# A minibinder against a probable exodeoxyribonuclease III

A phenylalanine in one of the target's strands sits where two strands of the starting binder meet the protein, with binder side chains approaching it from both. The target is a probable exodeoxyribonuclease III from Hyphomicrobiales, and the binder has 77 residues. All structures and binding outcomes here are computed predictions, and none is an experimental measurement.

Target sequence: MPQTRQAFRRLENLGLTDAVRATTDATRLYSFWDYQAGAWPKNNGIRIDHLLLSPEAADRMTSAAIEKHVRAWEKPSDHVPVIAYFDFAA

Starting binder: RRLVRVRSDGARRDADGRWYRNILIVDPDGRPRLLRLPVESEASRVEFRVTAGRARVVAANLSPADLERLMAELARR

Folding the sequences together gives this model.
Amino acid sequence: MPQTRQAFRRLENLGLTDAVRATTDATRLYSFWDYQAGAWPKNNGIRIDHLLLSPEAADRMTSAAIEKHVRAWEKPSDHVPVIAYFDFAA
Amino acid sequence: RRLVRVRSDGARRDADGRWYRNILIVDPDGRPRLLRLPVESEASRVEFRVTAGRARVVAANLSPADLERLMAELARR
Repeated sequence: MPQTRQAFRRLENLGLTDAVRATTDATRLYSFWDYQAGAWPKNNGIRIDHLLLSPEAADRMTSAAIEKHVRAWEKPSDHVPVIAYFDFAA
Repeated sequence: RRLVRVRSDGARRDADGRWYRNILIVDPDGRPRLLRLPVESEASRVEFRVTAGRARVVAANLSPADLERLMAELARR
């Protein structure tokens, strides 16, 4: 289980869930790669785009992802989107 | 459709230098809604909150002080 020990503990105390972290144990999950210093080809990124969920939202989430492929588009932003899917049954 | 999709773009600057994020929400009808959420920095976080059936999207900057304040607010609920 990945942890930033102090910040993660505080989020758990509030009942907040990091959508992406809750779906995967993968390492090197990034949402930002600088345009400079060859960060993108070197995969020197950081994860600074978080979607946080209240308990009721976390209960409804079915999946989440970082849309890394957008960074390879023509003239991309240096951030990529984070997406999550929720089941709100009618 | 019964799925809601929430997509948060990275933080951007507007013409006045203020930070914002584009949040796309697609409700169960398939109808998209775009929200321009003002945020305080490039590292700001987005919170998707459901409480008593109401959904809200909030920018969250989780400094130690902000965490403590948020904890106090949630405890009253």

That phenylalanine is target Phe86. The binder's first strand forms backbone hydrogen bonds along target Val82 to Phe88, and its fifth strand does the same along target His50 to Ser54. Every mutation is in the binder, and each variant is built on the best design so far and compared with it.

## The paired strands and their neighbours

Arg5Met with Ala55Ile scores below the starting design. Binder Arg5 originally rests against target Tyr85, while Ala55 has no lasting target contact. The variant cannot be placed reliably on the target, so contacts offer no explanation.

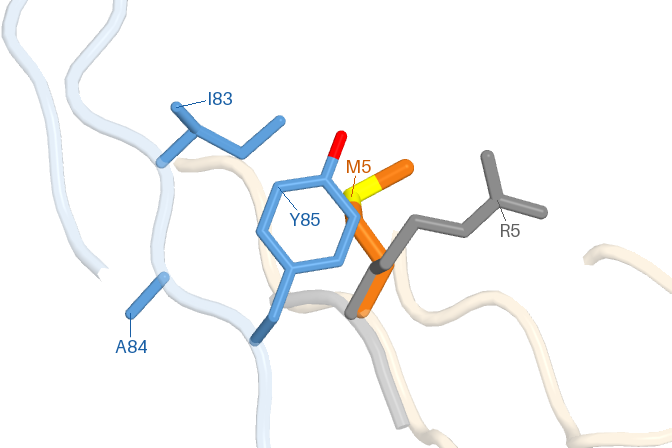
Arg5Met beside target Ile83, Ala84 and Tyr85, with the old side chain gray, the new one orange and target residues blue. These views use one predicted model apiece and draw its polar contacts as dashes; only those that persist from model to model count as bonds in the text.

Val6Thr, Glu47Arg and Leu70Gln together make a much poorer predicted binder. In the starting design, binder Val6 bonds to the backbone of target Ala84 and touches Phe86, binder Glu47 meets target Leu16, and binder Leu70 makes no consistent contact. The new binding mode is uncertain, though a hydroxyl beside the target's aromatic ring may be unfavorable.

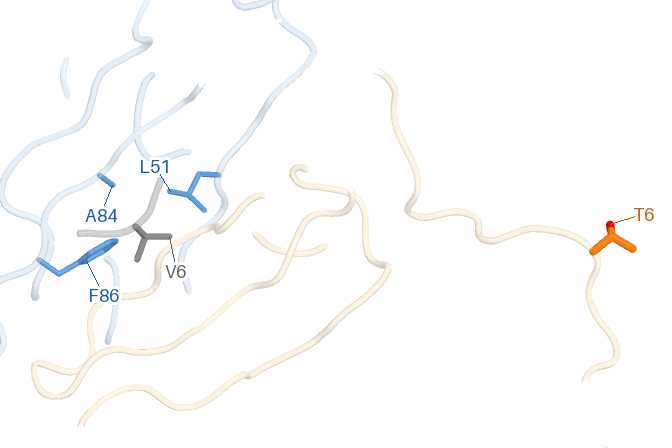
Val6Thr, overlaid on the earlier pose, with target Leu51, Ala84 and Phe86.

The variant carrying Arg5Ile, Ser8Trp and Glu42Gln scores far below the start. Beforehand, binder Arg5 touches target Tyr85, binder Ser8 pairs with the backbone of target Val82, and binder Glu42 hydrogen-bonds to target His79. Tryptophan may be too bulky for serine's place, but no dependable complex emerges to check this.

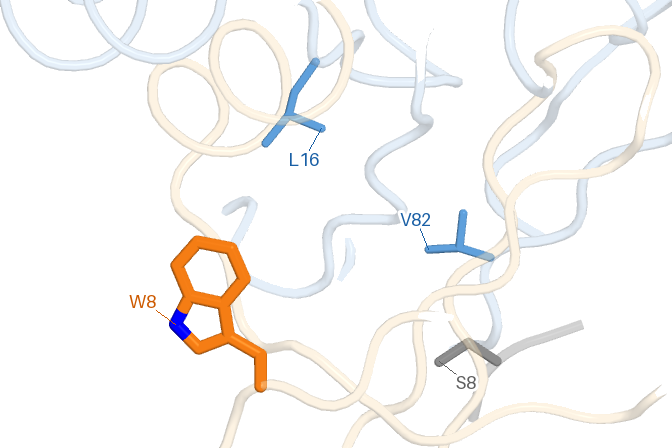
Ser8Trp, overlaid on the earlier pose, with target Leu16 and Val82.

Glu47His, Phe48Ile and Ala52Gln also give a far poorer predicted binder. The original binder Phe48 fits among target Leu53, Ala57, Phe86 and Phe88, binder Glu47 touches target Leu16, and binder Ala52 has no regular partner. With the variant's placement unresolved, the loss cannot be traced to any one mutation.

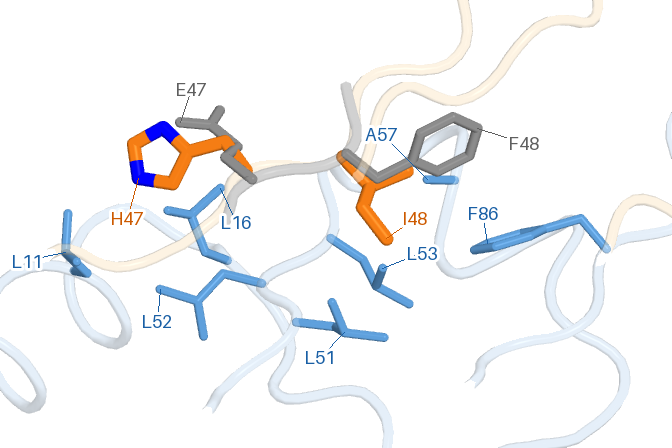
Phe48Ile and Glu47His near target Leu16, Leu53, Ala57 and Phe86.

Leu3Phe, Glu42Ile and Glu47Ala score far below the starting design. The replaced residues contact target Asp87, His79 and Leu16, respectively. Isoleucine cannot make the glutamate's side-chain hydrogen bond, which may contribute, although the modelled complex is too uncertain to show it.

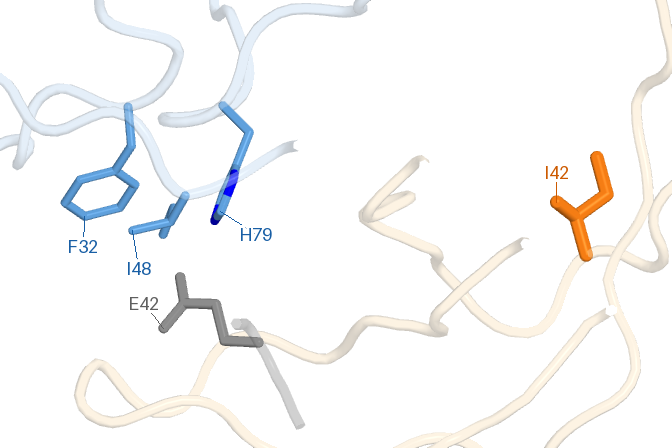
Glu42Ile, overlaid on the earlier pose, with target Phe32, Ile48 and His79.

Leu3Arg with Arg5Met is a much better predicted binder than the start. Binder Leu3 simply touched target Asp87, whereas Arg3 forms a salt bridge with it and lies against target Tyr85. Binder Met5 keeps the Tyr85 contact and adds target Ile83. A positive charge by the acid and a flexible nonpolar chain over the hydrophobic pair plausibly suit this surface. Met5 also appeared in the first, poorer variant, so its benefit alone is unestablished. Both mutations are carried forward.

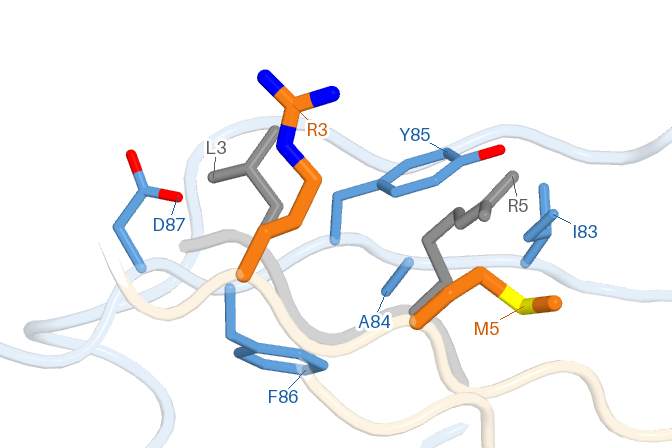
Arg5Met and Leu3Arg along target Ile83 to Asp87.

Val4Thr, Val6Ile and Arg7Trp drop the score far below the best design so far. In that design, binder Val4 touches target Phe88, binder Val6 touches target Leu51 and Phe86, and binder Arg7 forms a salt bridge with target Glu67. The variant has no trustworthy placement. Losing the charge, adding a hydroxyl and crowding position 6 are all possible causes.

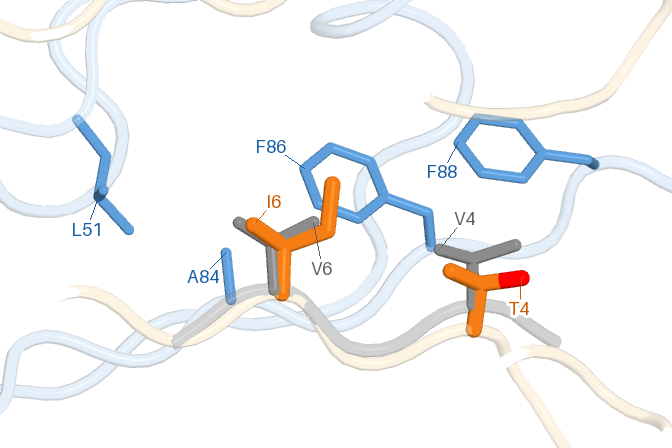
Val6Ile and Val4Thr with target Leu51, Ala84, Phe86 and Phe88.

Ser8Asn with Phe48Val is a much poorer predicted binder. Binder Asn8 adds a hydrogen bond to the backbone of target His50, and binder Val48 retains the phenylalanine's contacts with target Leu53, Ala57 and Phe86. However, the binder shifts. Its Ser44 gains backbone bonds to target Ile48 and His50, while its Arg7 and Arg21 lose their salt bridges to target Glu67 and Asp49, and its Val50 loses a bond to target Ser54. This rearrangement may matter more than either local change.

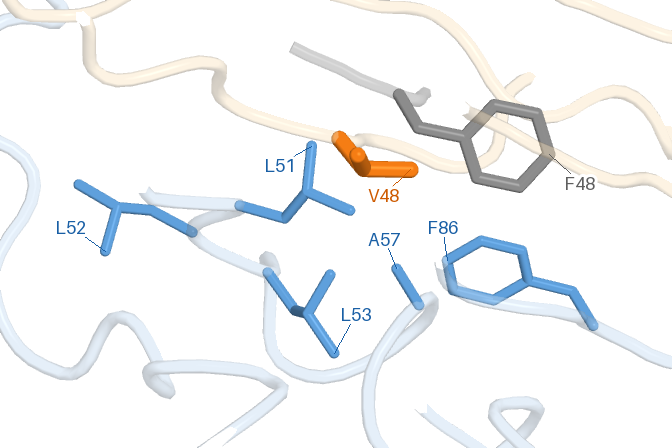
Phe48Val with target Leu51, Leu52, Leu53, Ala57 and Phe86.

Ser8Leu and Glu42Gln together score below the best design so far. Binder Leu8 keeps the backbone bond to target Val82 and reaches Leu51. Binder Gln42 touches target Ile48 and His79 but lacks the glutamate's hydrogen bond to His79. Contacts from binder Arg7 to target Ile83 and from binder Val46 to target Leu51 also disappear, and these losses may outweigh the new packing.

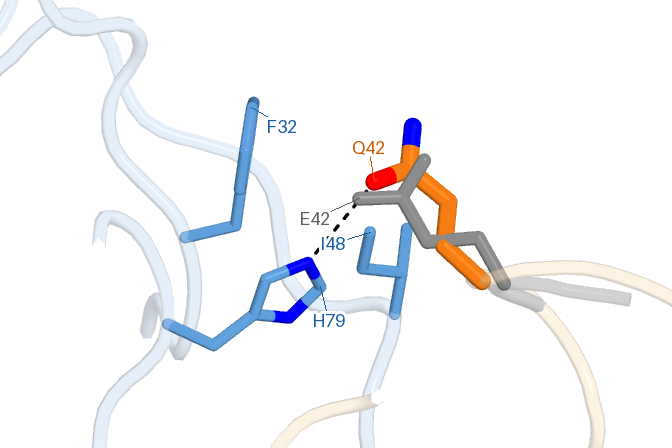
Glu42Gln with target Phe32, Ile48 and His79.

## The surface around target Phe86 and Phe88

Arg45Leu, Phe48Val and Ala55Ile yield a better predicted binder. Binder Leu45 stays against target His50 and Leu52, giving up the arginine's hydrogen bond to His50. Binder Val48 preserves its predecessor's contacts and adds a backbone hydrogen bond to target Ser54, while binder Ile55 reaches target Phe86 and Phe88, which alanine did not. Backbone-mediated bonds from binder Val46 to target His50 and from binder Val50 to target Ser54 are lost.

Val48 and Ile55 each appeared in a poorer variant earlier. One reading is that the smaller residue at 48 makes room for the larger one at 55, although Leu45 and the changed background could also contribute. All three are kept.

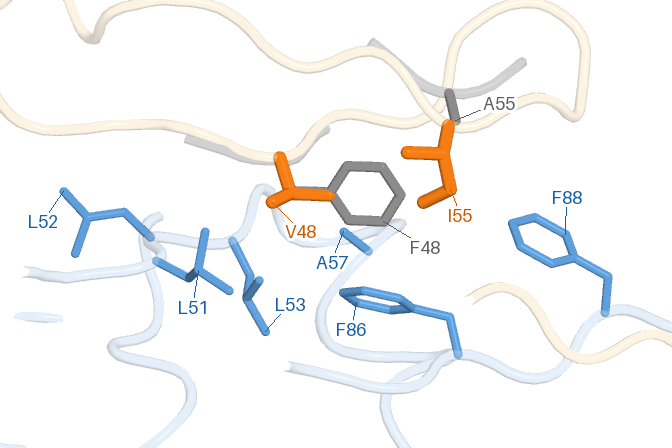
Phe48Val and Ala55Ile with target Leu53, Ala57, Phe86 and Phe88.

Val6Leu, Val48Arg and Val50Lys score far below the new best design. Binder Val6 and Val48 both touch target Phe86, and binder Val50 lies against target Glu56, Ala57 and Phe88. No credible complex is predicted, but long, charged side chains would probably fit poorly on this largely nonpolar surface.

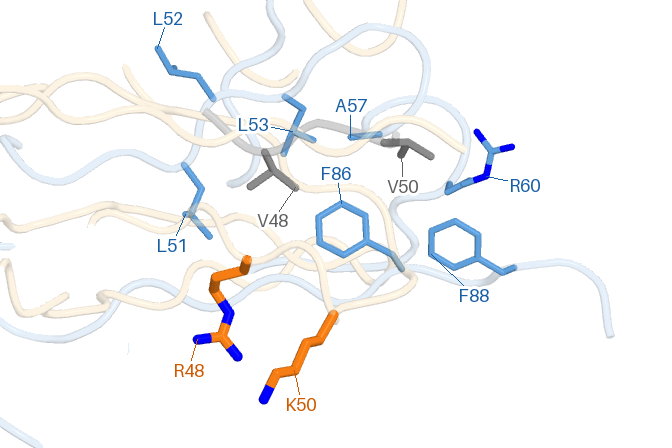
Val48Arg and Val50Lys, overlaid on the earlier pose, with target Leu53, Ala57, Arg60, Phe86 and Phe88.

Ser8Asn with Val50Ile scores about level with the best design so far. Binder Asn8 again bonds to the backbone of target His50, and binder Ile50 adds target Arg60 to the valine's contacts. Binder Arg7 loses its salt bridge to target Glu67 and binder Arg2 leaves target Ala89, so gains and losses may cancel. Neither mutation is adopted here.

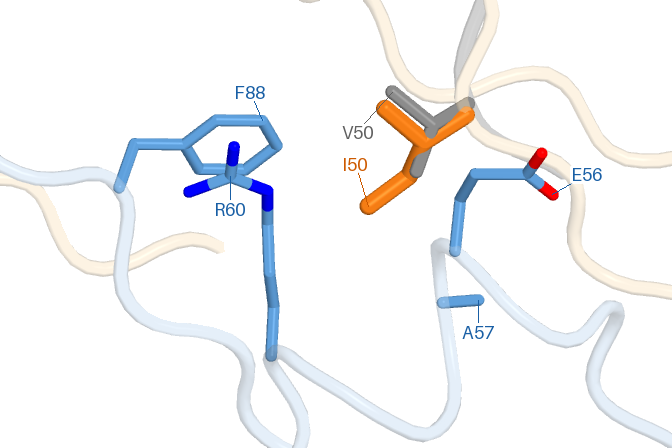
Val50Ile with target Glu56, Ala57, Arg60 and Phe88.

## The binder's helix and the interface margins

Ala43Ser, Asp66Ser and Arg69Lys leave predicted binding essentially unchanged and are not retained. Binder Ser43 only grazes target Ile48, which alanine contacted, and binder Ser66 loses the aspartate's contact with target Leu14. Binder Lys69 makes no persistent contact, relieving the like-charge approach of Arg69 to target Arg10. These peripheral contacts appear to matter little, or to offset each other.

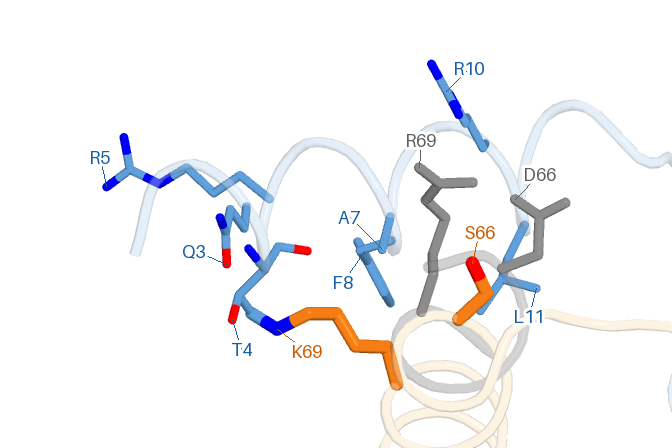
Arg69Lys and Asp66Ser near target Ala7, Phe8, Arg10 and Leu11.

Arg49Gln, Asp66Glu and Leu70Phe make neither a better nor a poorer predicted binder. Binder position 49 still only brushes target Ser54, and binder Glu66 keeps the contact with target Leu14. Binder Phe70 touches target Leu52 as well as the leucine's partner, Leu11. The extra hydrophobic contact brings no evident net gain, and the best design so far stands.

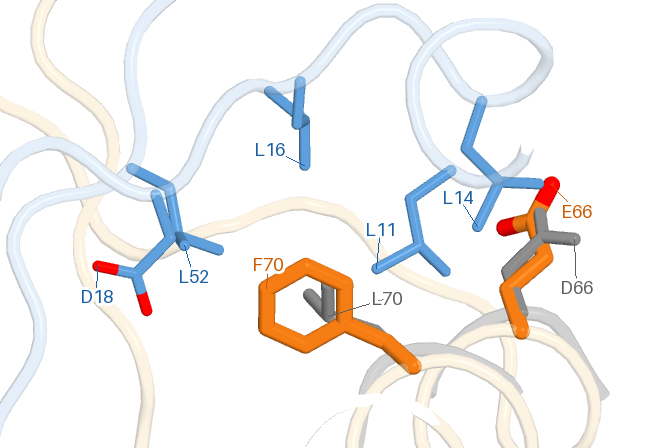
Leu70Phe and Asp66Glu with target Leu11, Leu14 and Leu52.

Ser8Asn, Asp9Tyr and Glu47Ile score above the best design so far. Binder Asn8 adds its hydrogen bond to the backbone of target His50, and binder Tyr9 rests on target Pro81, which aspartate scarcely reached. Binder Ile47 replaces a charged side chain against target Leu16, and binder Val6 regains target Leu51. Asn8 brought no improvement in its earlier combinations, so better nonpolar matching at 9 and 47 is a plausible source of the gain, though neither is tested alone. All three are carried forward.

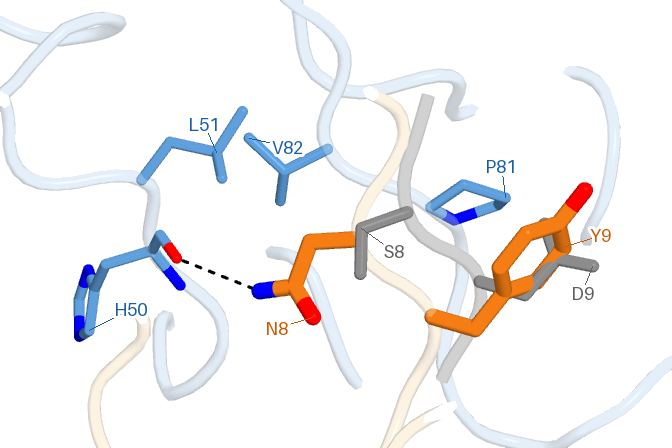
Ser8Asn and Asp9Tyr with target His50, Leu51, Pro81 and Val82.

Arg21Phe with Leu70Asn is a poorer predicted binder. Binder Arg21 formed a salt bridge with target Asp49, and binder Leu70 touched target Phe8 and Leu11. Neither replacement holds a target contact, and binder Val48 also loses a hydrogen bond to target Ser54. Removing either the charge pair or the hydrophobic contact could account for the decline.

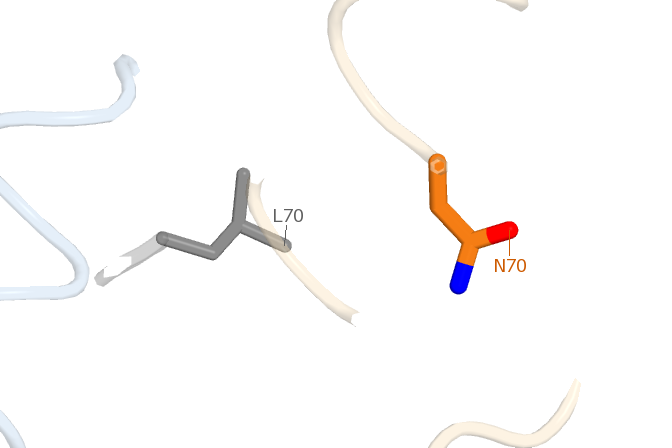
Leu70Asn, with the earlier binder overlaid on the new pose and no target residue near enough to draw.

## The complete interface

The best design overall combines Leu3Arg, Arg5Met, Ser8Asn, Asp9Tyr, Arg45Leu, Glu47Ile, Phe48Val and Ala55Ile. It scores far above the start, and its interface is predicted with confidence.

Final binder: RRRVMVRNYGARRDADGRWYRNILIVDPDGRPRLLRLPVESEASLVIVRVTAGRIRVVAANLSPADLERLMAELARR

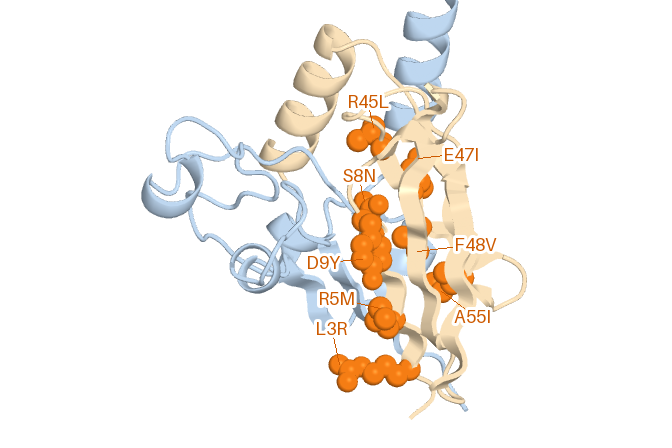
The final complex, with the target pale blue, the binder pale orange and side chains that differ from the start as orange spheres.

The predictions favor a binder that pairs backbones with two stretches of the target, Val82 to Phe88 and Leu52 to Ser54, and covers the nonpolar surface around target Phe86. Valines at binder positions 4, 6, 48 and 50, together with isoleucine at 55, provide that cover. Around them, the favored design places Met5 over target Ile83 and Tyr85, Tyr9 on target Pro81, Leu45 on target Leu52, Ile47 on target Leu16, and Leu70 against target Phe8 and Leu11.

At the edges, the predictions favor keeping binder Arg7 and Arg21 opposite target Glu67 and Asp49, and binder Glu42 bonded to target His79. Binder Asn8 can reach the target His50 backbone. Binder Arg3 still lies against target Tyr85, although its salt bridge to Asp87 is absent from the final model. Binder positions 43, 49, 66 and 69 appear tolerant of the substitutions tried.

The poorer variants argue against polar or charged replacements for the central valines, large hydrophobic residues at position 8, and removal of the edge salt bridges. Because every variant combines mutations, these preferences are inferences, and a substitution can fare differently with different partners.